# Antibody variants against ferredoxin

The target is ferredoxin from Actinomycetes: MKVTVDQDKCVSSGQCVLNASEVFDQRDEDGVVVLLESEPGPDQIDNARRAAAACPALAIEIQD

The starting antibody Fv, numbered sequentially along each chain, is: VH: QVQLVQSGAEVKKPGSSVKVSCKASGYTFTSHLINWVRQAPGQGLEWMGWISPYSGETYYNPKFKGRVTITADKSTSTAYMELSSLRSEDTAVYYCARNGYDNALDYWGQGTTVTVSS VL: DIVMTQSPDSLAVSLGERATINCRSSQSLLSSTSSKLLEWYQQKPGQPPKLLIYKASNRASGVPDRFSGSGSGTDFTLTISSLQAEDVAVYYCFHQYNGLATFGGGTKVEIK

Predicted complex (target, then binder):
Amino acid sequence: MKVTVDQDKCVSSGQCVLNASEVFDQRDEDGVVVLLESEPGPDQIDNARRAAAACPALAIEIQD
Amino acid sequence: QVQLVQSGAEVKKPGSSVKVSCKASGYTFTSHLINWVRQAPGQGLEWMGWISPYSGETYYNPKFKGRVTITADKSTSTAYMELSSLRSEDTAVYYCARNGYDNALDYWGQGTTVTVSS
Amino acid sequence: DIVMTQSPDSLAVSLGERATINCRSSQSLLSSTSSKLLEWYQQKPGQPPKLLIYKASNRASGVPDRFSGSGSGTDFTLTISSLQAEDVAVYYCFHQYNGLATFGGGTKVEIK
């Protein structure tokens, strides 16, 4: 699995960090998503998919 | 003026279901998760689950698996929580609360008292 | 599963004195990101909970500066530097992790 983020689309909702805090972070100054791990391990796949599904503005893309 | 306004108190019999509503106003409904939290008399707060009104994605506390269903209606900006197979232990105040941009539960509904008794 | 344990269960403090409430995670939080998903809520009788502290240490809007939060990893603290009569309430810590969320058991604060 590969994960990418589009920081320009991010609406700073925080939902990605909530769902996958080992894969995503937010910048303190504006809440924009930061990718911590582009190839998450097996134990984080479901968390990353849930983050992408829940996130408004479609800022997260998953490639299998 | 973010507001979450919940439906009124309910008295239910064991084995029935209850559906509580939470109408949101003053913000973009689809941009924030809605959580459901309950509190039995004299007890602490218990998280039940959330919904993304954007996608319809839900996530539940495993304690309630199979008994709780959370839904949202974008056209009315309203979230719902349905709890089935009610028992006396389900007597509680049920709150809705939204996730703010920092994931904190920044706005809460007024609470809905559900009493389960024969 | 992560369990959030608060201590003490209840606390009696004289007006103007310091109140300290602890919240401990049953497991070490995996990153600084996950430890920042820690909040404190105040609940007065007959009212819904109210957000006090988010990101472990940030005061919510309108919260007096006598309230402060600190900690990281497994151990978090809410401090009321000078207890006021209106601070009598139950206080809850709250943690979110990988979509799940858990409240601590609560700490009742009373005037001695």

All structures and binding changes here are computed predictions, and none has been checked by experiment.

## Variant 1

With the starting antibody as the reference, what does heavy-chain Tyr54 to Ile do?

Result: Predicted binding is about the same, so the reference stays. In CDR-H2, tyrosine rests against target Cys55 and Pro56, whereas isoleucine reaches only Pro56. Heavy-chain Ser31 also loses its backbone hydrogen bond to target Gln15. The aromatic ring appears dispensable here.

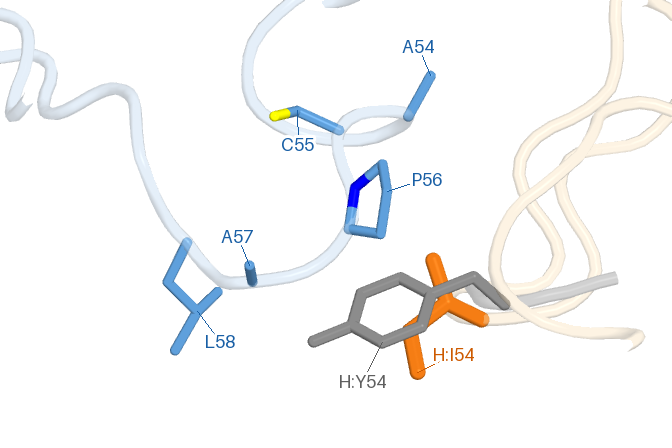
Heavy-chain Tyr54 to Ile near target Cys55 and Pro56, with the old side chain gray, the new one orange and target residues blue. These views use one predicted model apiece and draw its polar contacts as dashes; the text goes by what most predictions agree on, which may be fewer bonds.

## Variant 2

What follows from heavy-chain Tyr101 to Asp, in CDR-H3?

Result: Predicted binding is reduced, and the mutation is dropped. Tyrosine lies against target Ser13, but the variant cannot be placed reliably, so its contacts are unknown. Trading a broad ring for a short carboxylate may sacrifice packing and bring negative charge to an already acidic target.

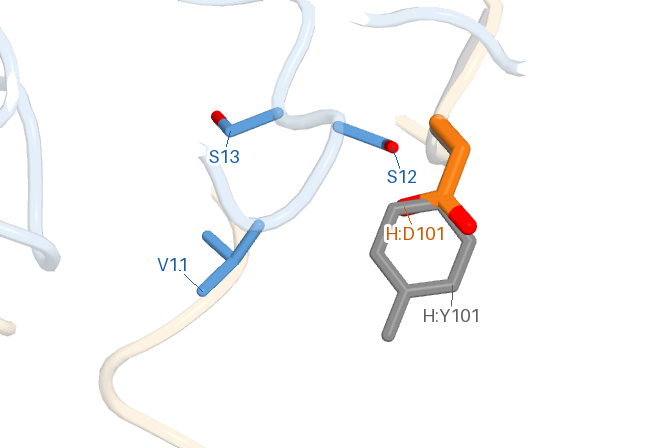
Heavy-chain Tyr101 to Asp beside target Val11, Ser12 and Ser13.

## Variant 3

How does light-chain Leu37 to Asn fare together with light-chain Gly99 to Pro?

Result: The pair reduces predicted binding and is not kept. In the reference, Leu37 of CDR-L1 touches target Val17, and Gly99 of CDR-L3 forms a backbone-to-backbone hydrogen bond with target Leu18. No dependable pose emerges for the variant. Asparagine is a poor match for a nonpolar neighbor, and proline restricts the backbone and lacks an amide hydrogen, so either could be responsible.

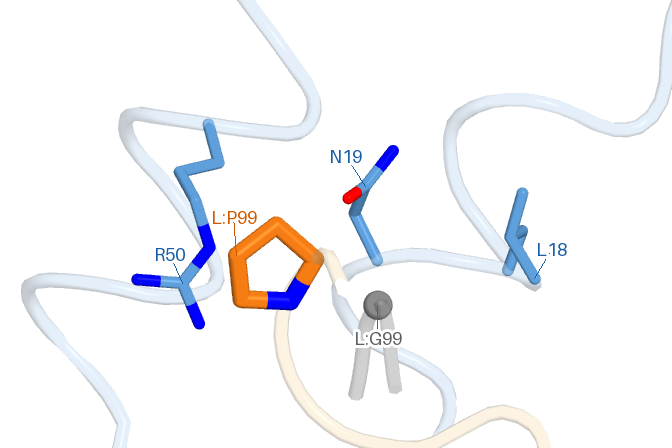
Light-chain Gly99 to Pro near target Leu18, Asn19 and Arg50.

## Variant 4

What happens when heavy-chain Trp50 to Gly accompanies heavy-chain Asn103 to Tyr?

Result: Predicted binding is reduced, and the reference stands. Trp50 of CDR-H2 covers target Leu18, Asn19 and Arg50. Asn103 of CDR-H3 hydrogen-bonds to the backbone of target Gly14 and sits against Gly14 and Leu18. The variant's position is uncertain. Glycine could leave a cavity and tyrosine could crowd the target helix, but the effects cannot be separated.

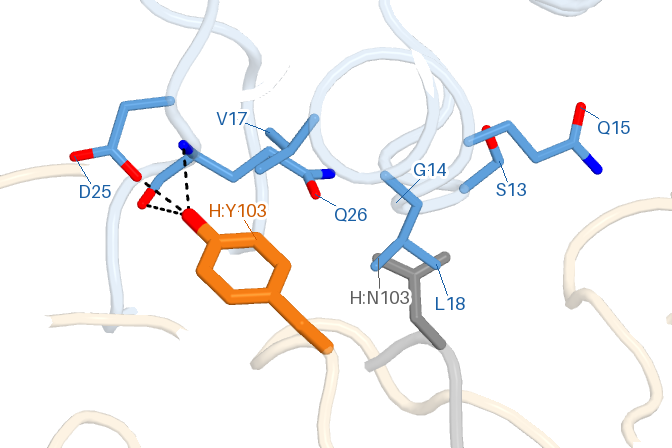
Heavy-chain Asn103 to Tyr near target Gly14, Val17 and Leu18.

## Variant 5

What is the effect of heavy-chain Asn103 to Asp on its own?

Result: This mutation reduces predicted binding and is set aside. The model gives no trustworthy arrangement to compare with asparagine's contacts at target Gly14 and Leu18. Because the two side chains have nearly the same shape, a likely cost is burying a charge against this largely nonpolar patch.

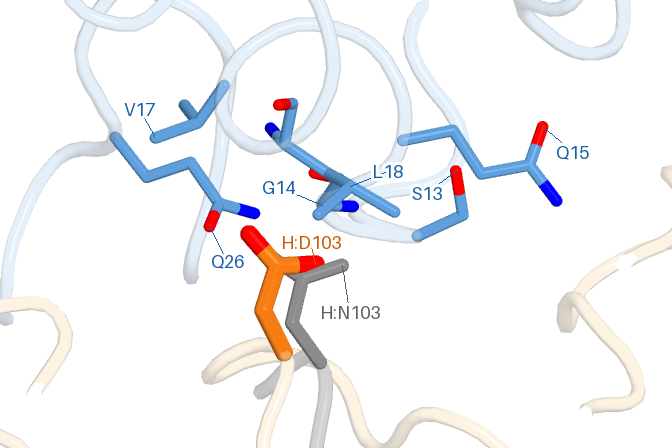
Heavy-chain Asn103 to Asp near target Gly14, Gln15 and Leu18.

## Variant 6

How does the antibody respond to heavy-chain Ser55 to Asn, in CDR-H2?

Result: Predicted binding is reduced, so serine remains. Its hydroxyl hydrogen-bonds to the backbone of target Ala53, while the asparagine variant has no well-defined pose. The longer amide may be unable to make that bond without displacing the loop.

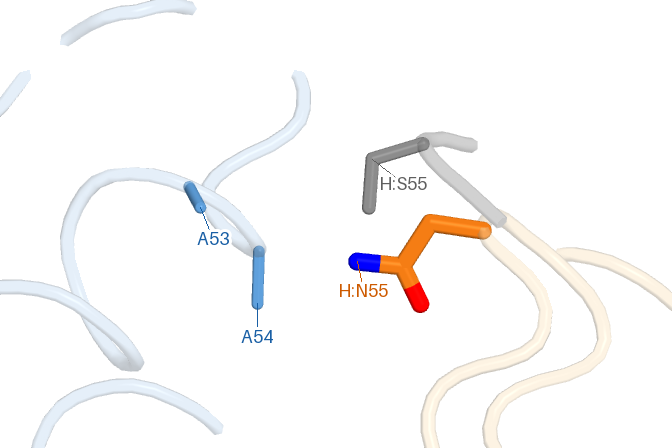
Heavy-chain Ser55 to Asn beside target Ala53 and Ala54.

## Variant 7

What comes of light-chain Tyr97 to Leu combined with light-chain Gly99 to Gln?

Result: Together they reduce predicted binding, and neither is retained. These CDR-L3 positions originally hydrogen-bond to target Glu22 and the backbone of target Leu18, respectively. Leucine has no hydroxyl to offer Glu22, and glutamine adds bulk at a close approach. With the variant's placement unresolved, both explanations are tentative.

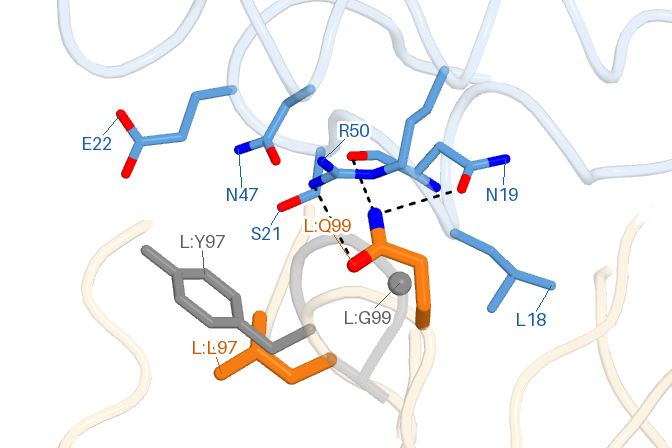
Light-chain Tyr97 to Leu and Gly99 to Gln near target Leu18, Asn19 and Glu22.

## Variant 8

What does light-chain Gly99 to Leu do alone?

Result: Predicted binding is reduced, and glycine stays. Again there is no reliable pose, but this time position 99 is the only change. All three of its replacements appear in variants that fare worse, suggesting that the backbone bond to target Leu18 needs glycine's small size or flexibility.

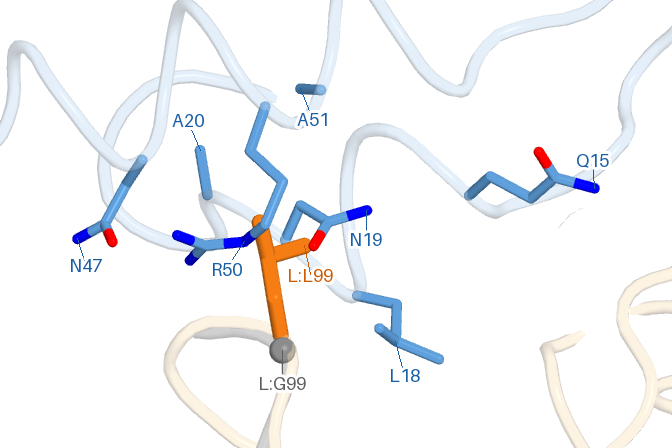
Light-chain Gly99 to Leu, laid onto the reference pose, near target Leu18, Asn19 and Arg50.

## Variant 9

How does heavy-chain Asn103 to Pro compare with the reference?

Result: Predicted binding is greatly improved, and this variant becomes the reference. Proline gives up the hydrogen bond to target Gly14 but still nestles against Gly14 and Leu18. Heavy-chain Tyr101 gains a backbone hydrogen bond to target Gln26, light-chain Lys55 also bonds to Gln26, and light-chain Leu37 now reaches target Leu18. A compact, uncharged ring plausibly suits this patch and steadies CDR-H3, more than repaying the lost bond.

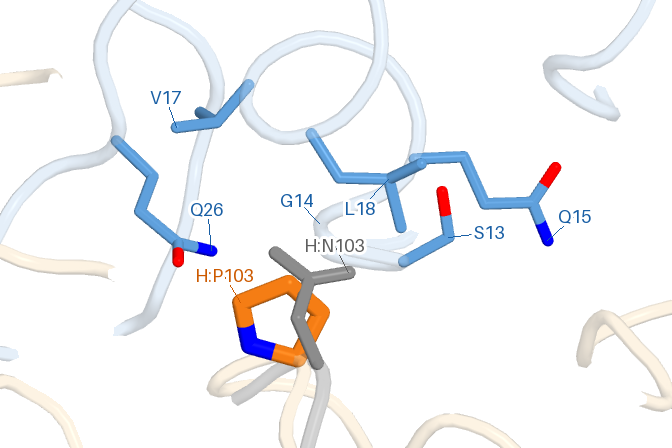
Heavy-chain Asn103 to Pro near target Gly14, Leu18 and Gln26.

## Variant 10

With heavy-chain Pro103 in place, what do heavy-chain Ser31 to Tyr and Ser55 to Thr do?

Result: The pair improves predicted binding, and both mutations join the reference. Tyr31 of CDR-H1 keeps the backbone hydrogen bond to target Gln15 and adds contact with target Val11. Thr55 preserves the bond to target Ala53 while packing against Ala53 and Ala54.

Nearby, heavy-chain Glu57 meets target Ala54, and heavy-chain Tyr59 hydrogen-bonds to target Arg50. Heavy-chain Tyr54 shifts from target Cys55 to Ala57, and heavy-chain Trp50 loses contact with target Leu18. Both mutations add packing while keeping a bond, so either or both may account for the gain.

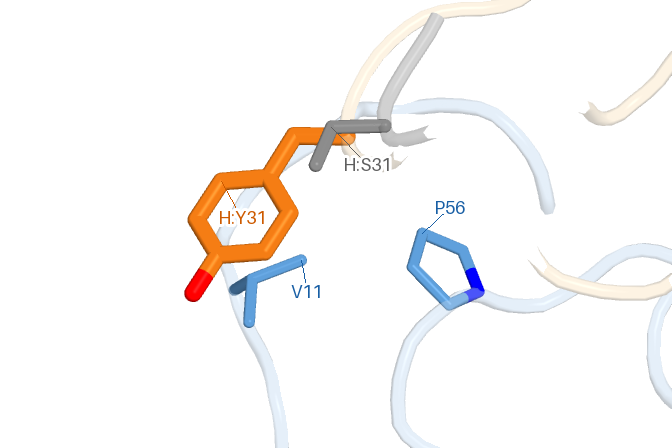
Heavy-chain Ser31 to Tyr beside target Val11 and Pro56.

## Variant 11

What is the outcome of heavy-chain Thr30 to Leu with light-chain Leu37 to Pro?

Result: Predicted binding is reduced, and both are discarded. Heavy-chain position 30 only grazes target Pro56 with either side chain, whereas light-chain Pro37 gives up leucine's hold on target Val17 and Leu18. Heavy-chain Leu33 also leaves Leu18, though heavy-chain Asn99 and light-chain Gln96 move against it, and light-chain Thr33 leaves target Ser21. The lost nonpolar packing points toward position 37, without isolating it.

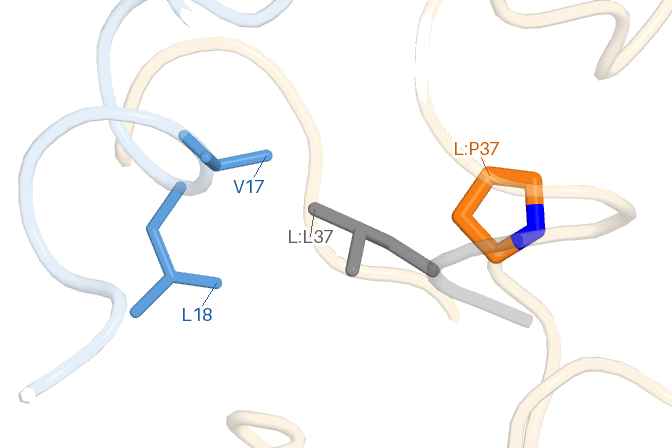
Light-chain Leu37 to Pro beside target Val17 and Leu18.

## Variant 12

How do heavy-chain Tyr101 to His and light-chain Asn98 to Tyr perform together?

Result: Predicted binding is sharply reduced, so the reference is kept. His101 retains tyrosine's contacts with target Ser12 and Gln26 and adds a hydrogen bond to the Ser12 backbone. Tyr98 of CDR-L3 keeps its backbone bonds to target Leu18 and Arg50 but trades a hydrogen bond with Asn47 for one with Glu22.

These local changes hardly explain so large a drop. The cost may lie elsewhere: heavy-chain Tyr31 loses its bond to target Gln15, and heavy-chain Leu33 and light-chain Leu37 both leave target Leu18, which light-chain Gln96 now touches.

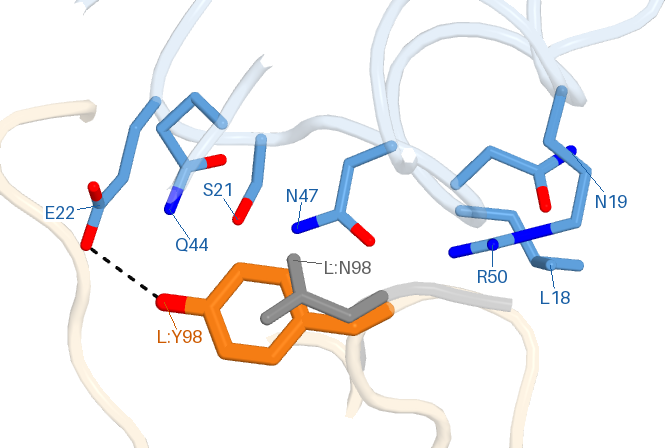
Light-chain Asn98 to Tyr near target Glu22, Asn47 and Arg50.

## Variant 13

What does light-chain Lys55 to Thr, in CDR-L2, change?

Result: This single mutation greatly reduces predicted binding and is rejected. Lysine only brushes target Gln26 in the current reference, and threonine makes no lasting contact. The same two leucines again leave target Leu18 as light-chain Gln96 moves in. The slight direct contact does not account for the loss; lysine's positive charge may help attract the acidic target or support neighboring loops.

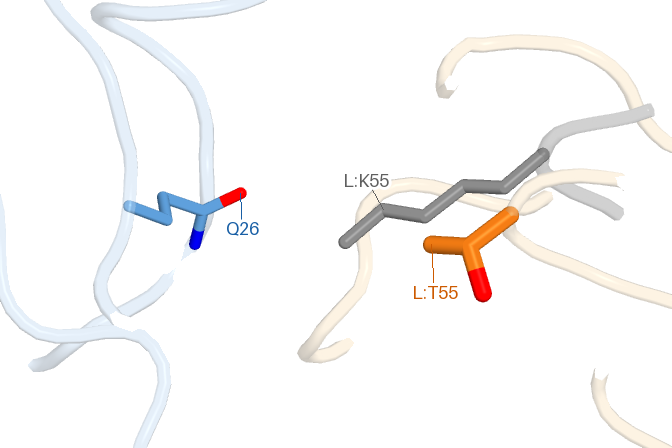
Light-chain Lys55 to Thr near target Gln26.

## Variant 14

What happens with light-chain Thr33 to Tyr, in CDR-L1?

Result: Predicted binding is essentially unchanged, and threonine stays. Threonine lies against target Ser21 and Asp25, while tyrosine reaches target Leu36 instead. One peripheral contact seems to substitute for another.

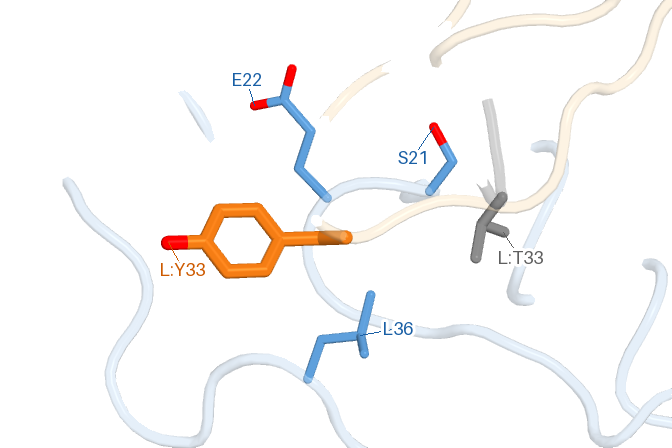
Light-chain Thr33 to Tyr near target Ser21, Glu22 and Leu36, with the reference laid onto the variant's pose.

## Variant 15

What follows from heavy-chain Tyr31 to Gly plus light-chain Lys36 to Arg?

Result: The combination reduces predicted binding and is not carried forward. Gly31 loses both the packing on target Val11 and the backbone bond to target Gln15, only skimming the surface. In CDR-L1, Lys36 has no stable partner in the reference, while Arg36 forms a salt bridge with target Asp25. Losing the tyrosine may outweigh that bridge, although neither mutation is tested alone.

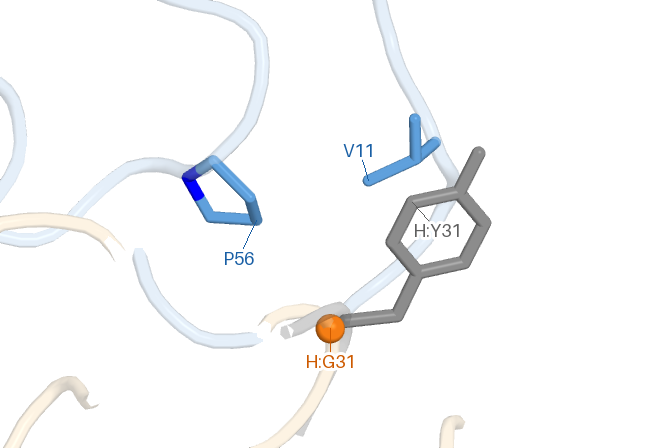
Heavy-chain Tyr31 to Gly beside target Val11 and Pro56.

## Variant 16

How does heavy-chain Pro103 to Glu fare?

Result: Predicted binding is reduced, and proline remains. Glutamate still touches target Gly14 and Leu18 and adds Val17, but heavy-chain Tyr101 loses its bond to target Gln26. At target Leu18, heavy-chain Leu33 gives way to heavy-chain Asn99 and light-chain Gln96. As with aspartate, a carboxylate probably suits this patch poorly, and the loop also loses proline's rigidity.

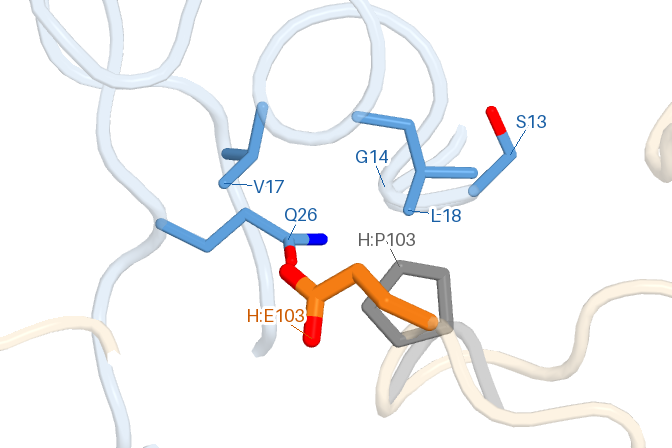
Heavy-chain Pro103 to Glu near target Gly14, Val17 and Leu18.

## Variant 17

What is the effect of heavy-chain Tyr54 to Ser?

Result: Predicted binding is improved, making this variant the new reference. Serine keeps the contact with target Pro56 and gives up Ala57. Light-chain Ser35 gains a hydrogen bond to target Asp25, while heavy-chain Tyr31 loses its bond to target Gln15 and light-chain Thr33 leaves target Ser21. The contacts do not clearly explain the gain. Since isoleucine was neutral in the starting antibody, bulk seems unnecessary here, and a small polar residue may let the loops settle better.

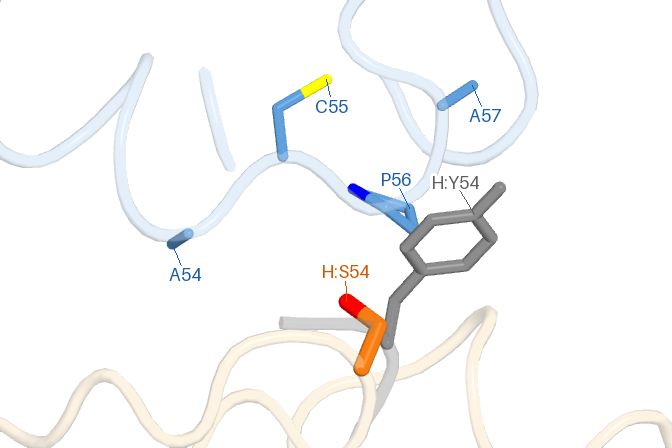
Heavy-chain Tyr54 to Ser near target Cys55, Pro56 and Ala57.

## The resulting design

Variant 17 is the best overall, with a confidently modelled interface and predicted binding greatly improved over the start. It carries heavy-chain Ser31 to Tyr, Tyr54 to Ser, Ser55 to Thr and Asn103 to Pro, with the light chain unaltered.

Its sequence is: VH: QVQLVQSGAEVKKPGSSVKVSCKASGYTFTYHLINWVRQAPGQGLEWMGWISPSTGETYYNPKFKGRVTITADKSTSTAYMELSSLRSEDTAVYYCARNGYDPALDYWGQGTTVTVSS VL: DIVMTQSPDSLAVSLGERATINCRSSQSLLSSTSSKLLEWYQQKPGQPPKLLIYKASNRASGVPDRFSGSGSGTDFTLTISSLQAEDVAVYYCFHQYNGLATFGGGTKVEIK

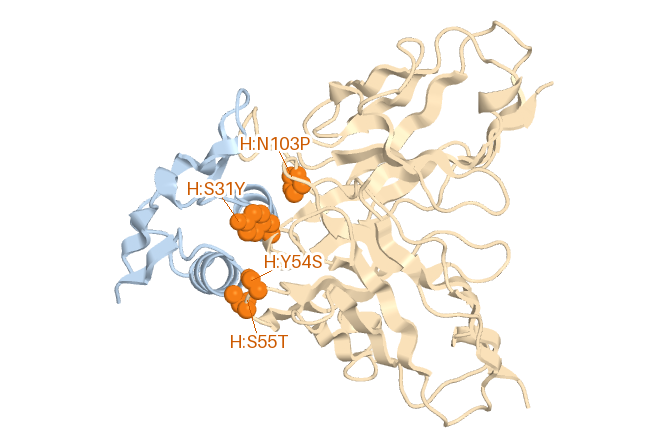
The whole final complex, with the target pale blue, the antibody pale orange and side chains that differ from the start as orange spheres.

## What this target wants

The predictions favor nonpolar packing around target Gly14, Val17 and Leu18, supplied by heavy-chain Leu33, Trp50 and Pro103 and light-chain Leu37. Proline at heavy-chain 103 gives the clearest gain. Light-chain Gly99 and Asn98 add backbone bonds to target Leu18, and position 99 appears to need glycine.

Along target Ala53 to Pro56, the predictions favor small hydroxyl side chains: heavy-chain Ser52, Ser54 and Thr55. Heavy-chain Tyr31 covers target Val11, though its benefit is not separated from that of Thr55. At the polar rim, heavy-chain Tyr59 pairs with target Arg50, light-chain Tyr97 with target Glu22, and light-chain Ser34 and Ser35 with target Asp25. Target Gln26 bonds to the backbone of heavy-chain Tyr101 and to light-chain Lys55, which is worth keeping even when its contact looks slight.

The predictions disfavor acidic residues at heavy-chain 101 and 103, asparagine at heavy-chain 55, a side chain at light-chain 99, and added hydrogen bonds or salt bridges that come at the expense of existing packing, especially around target Leu18.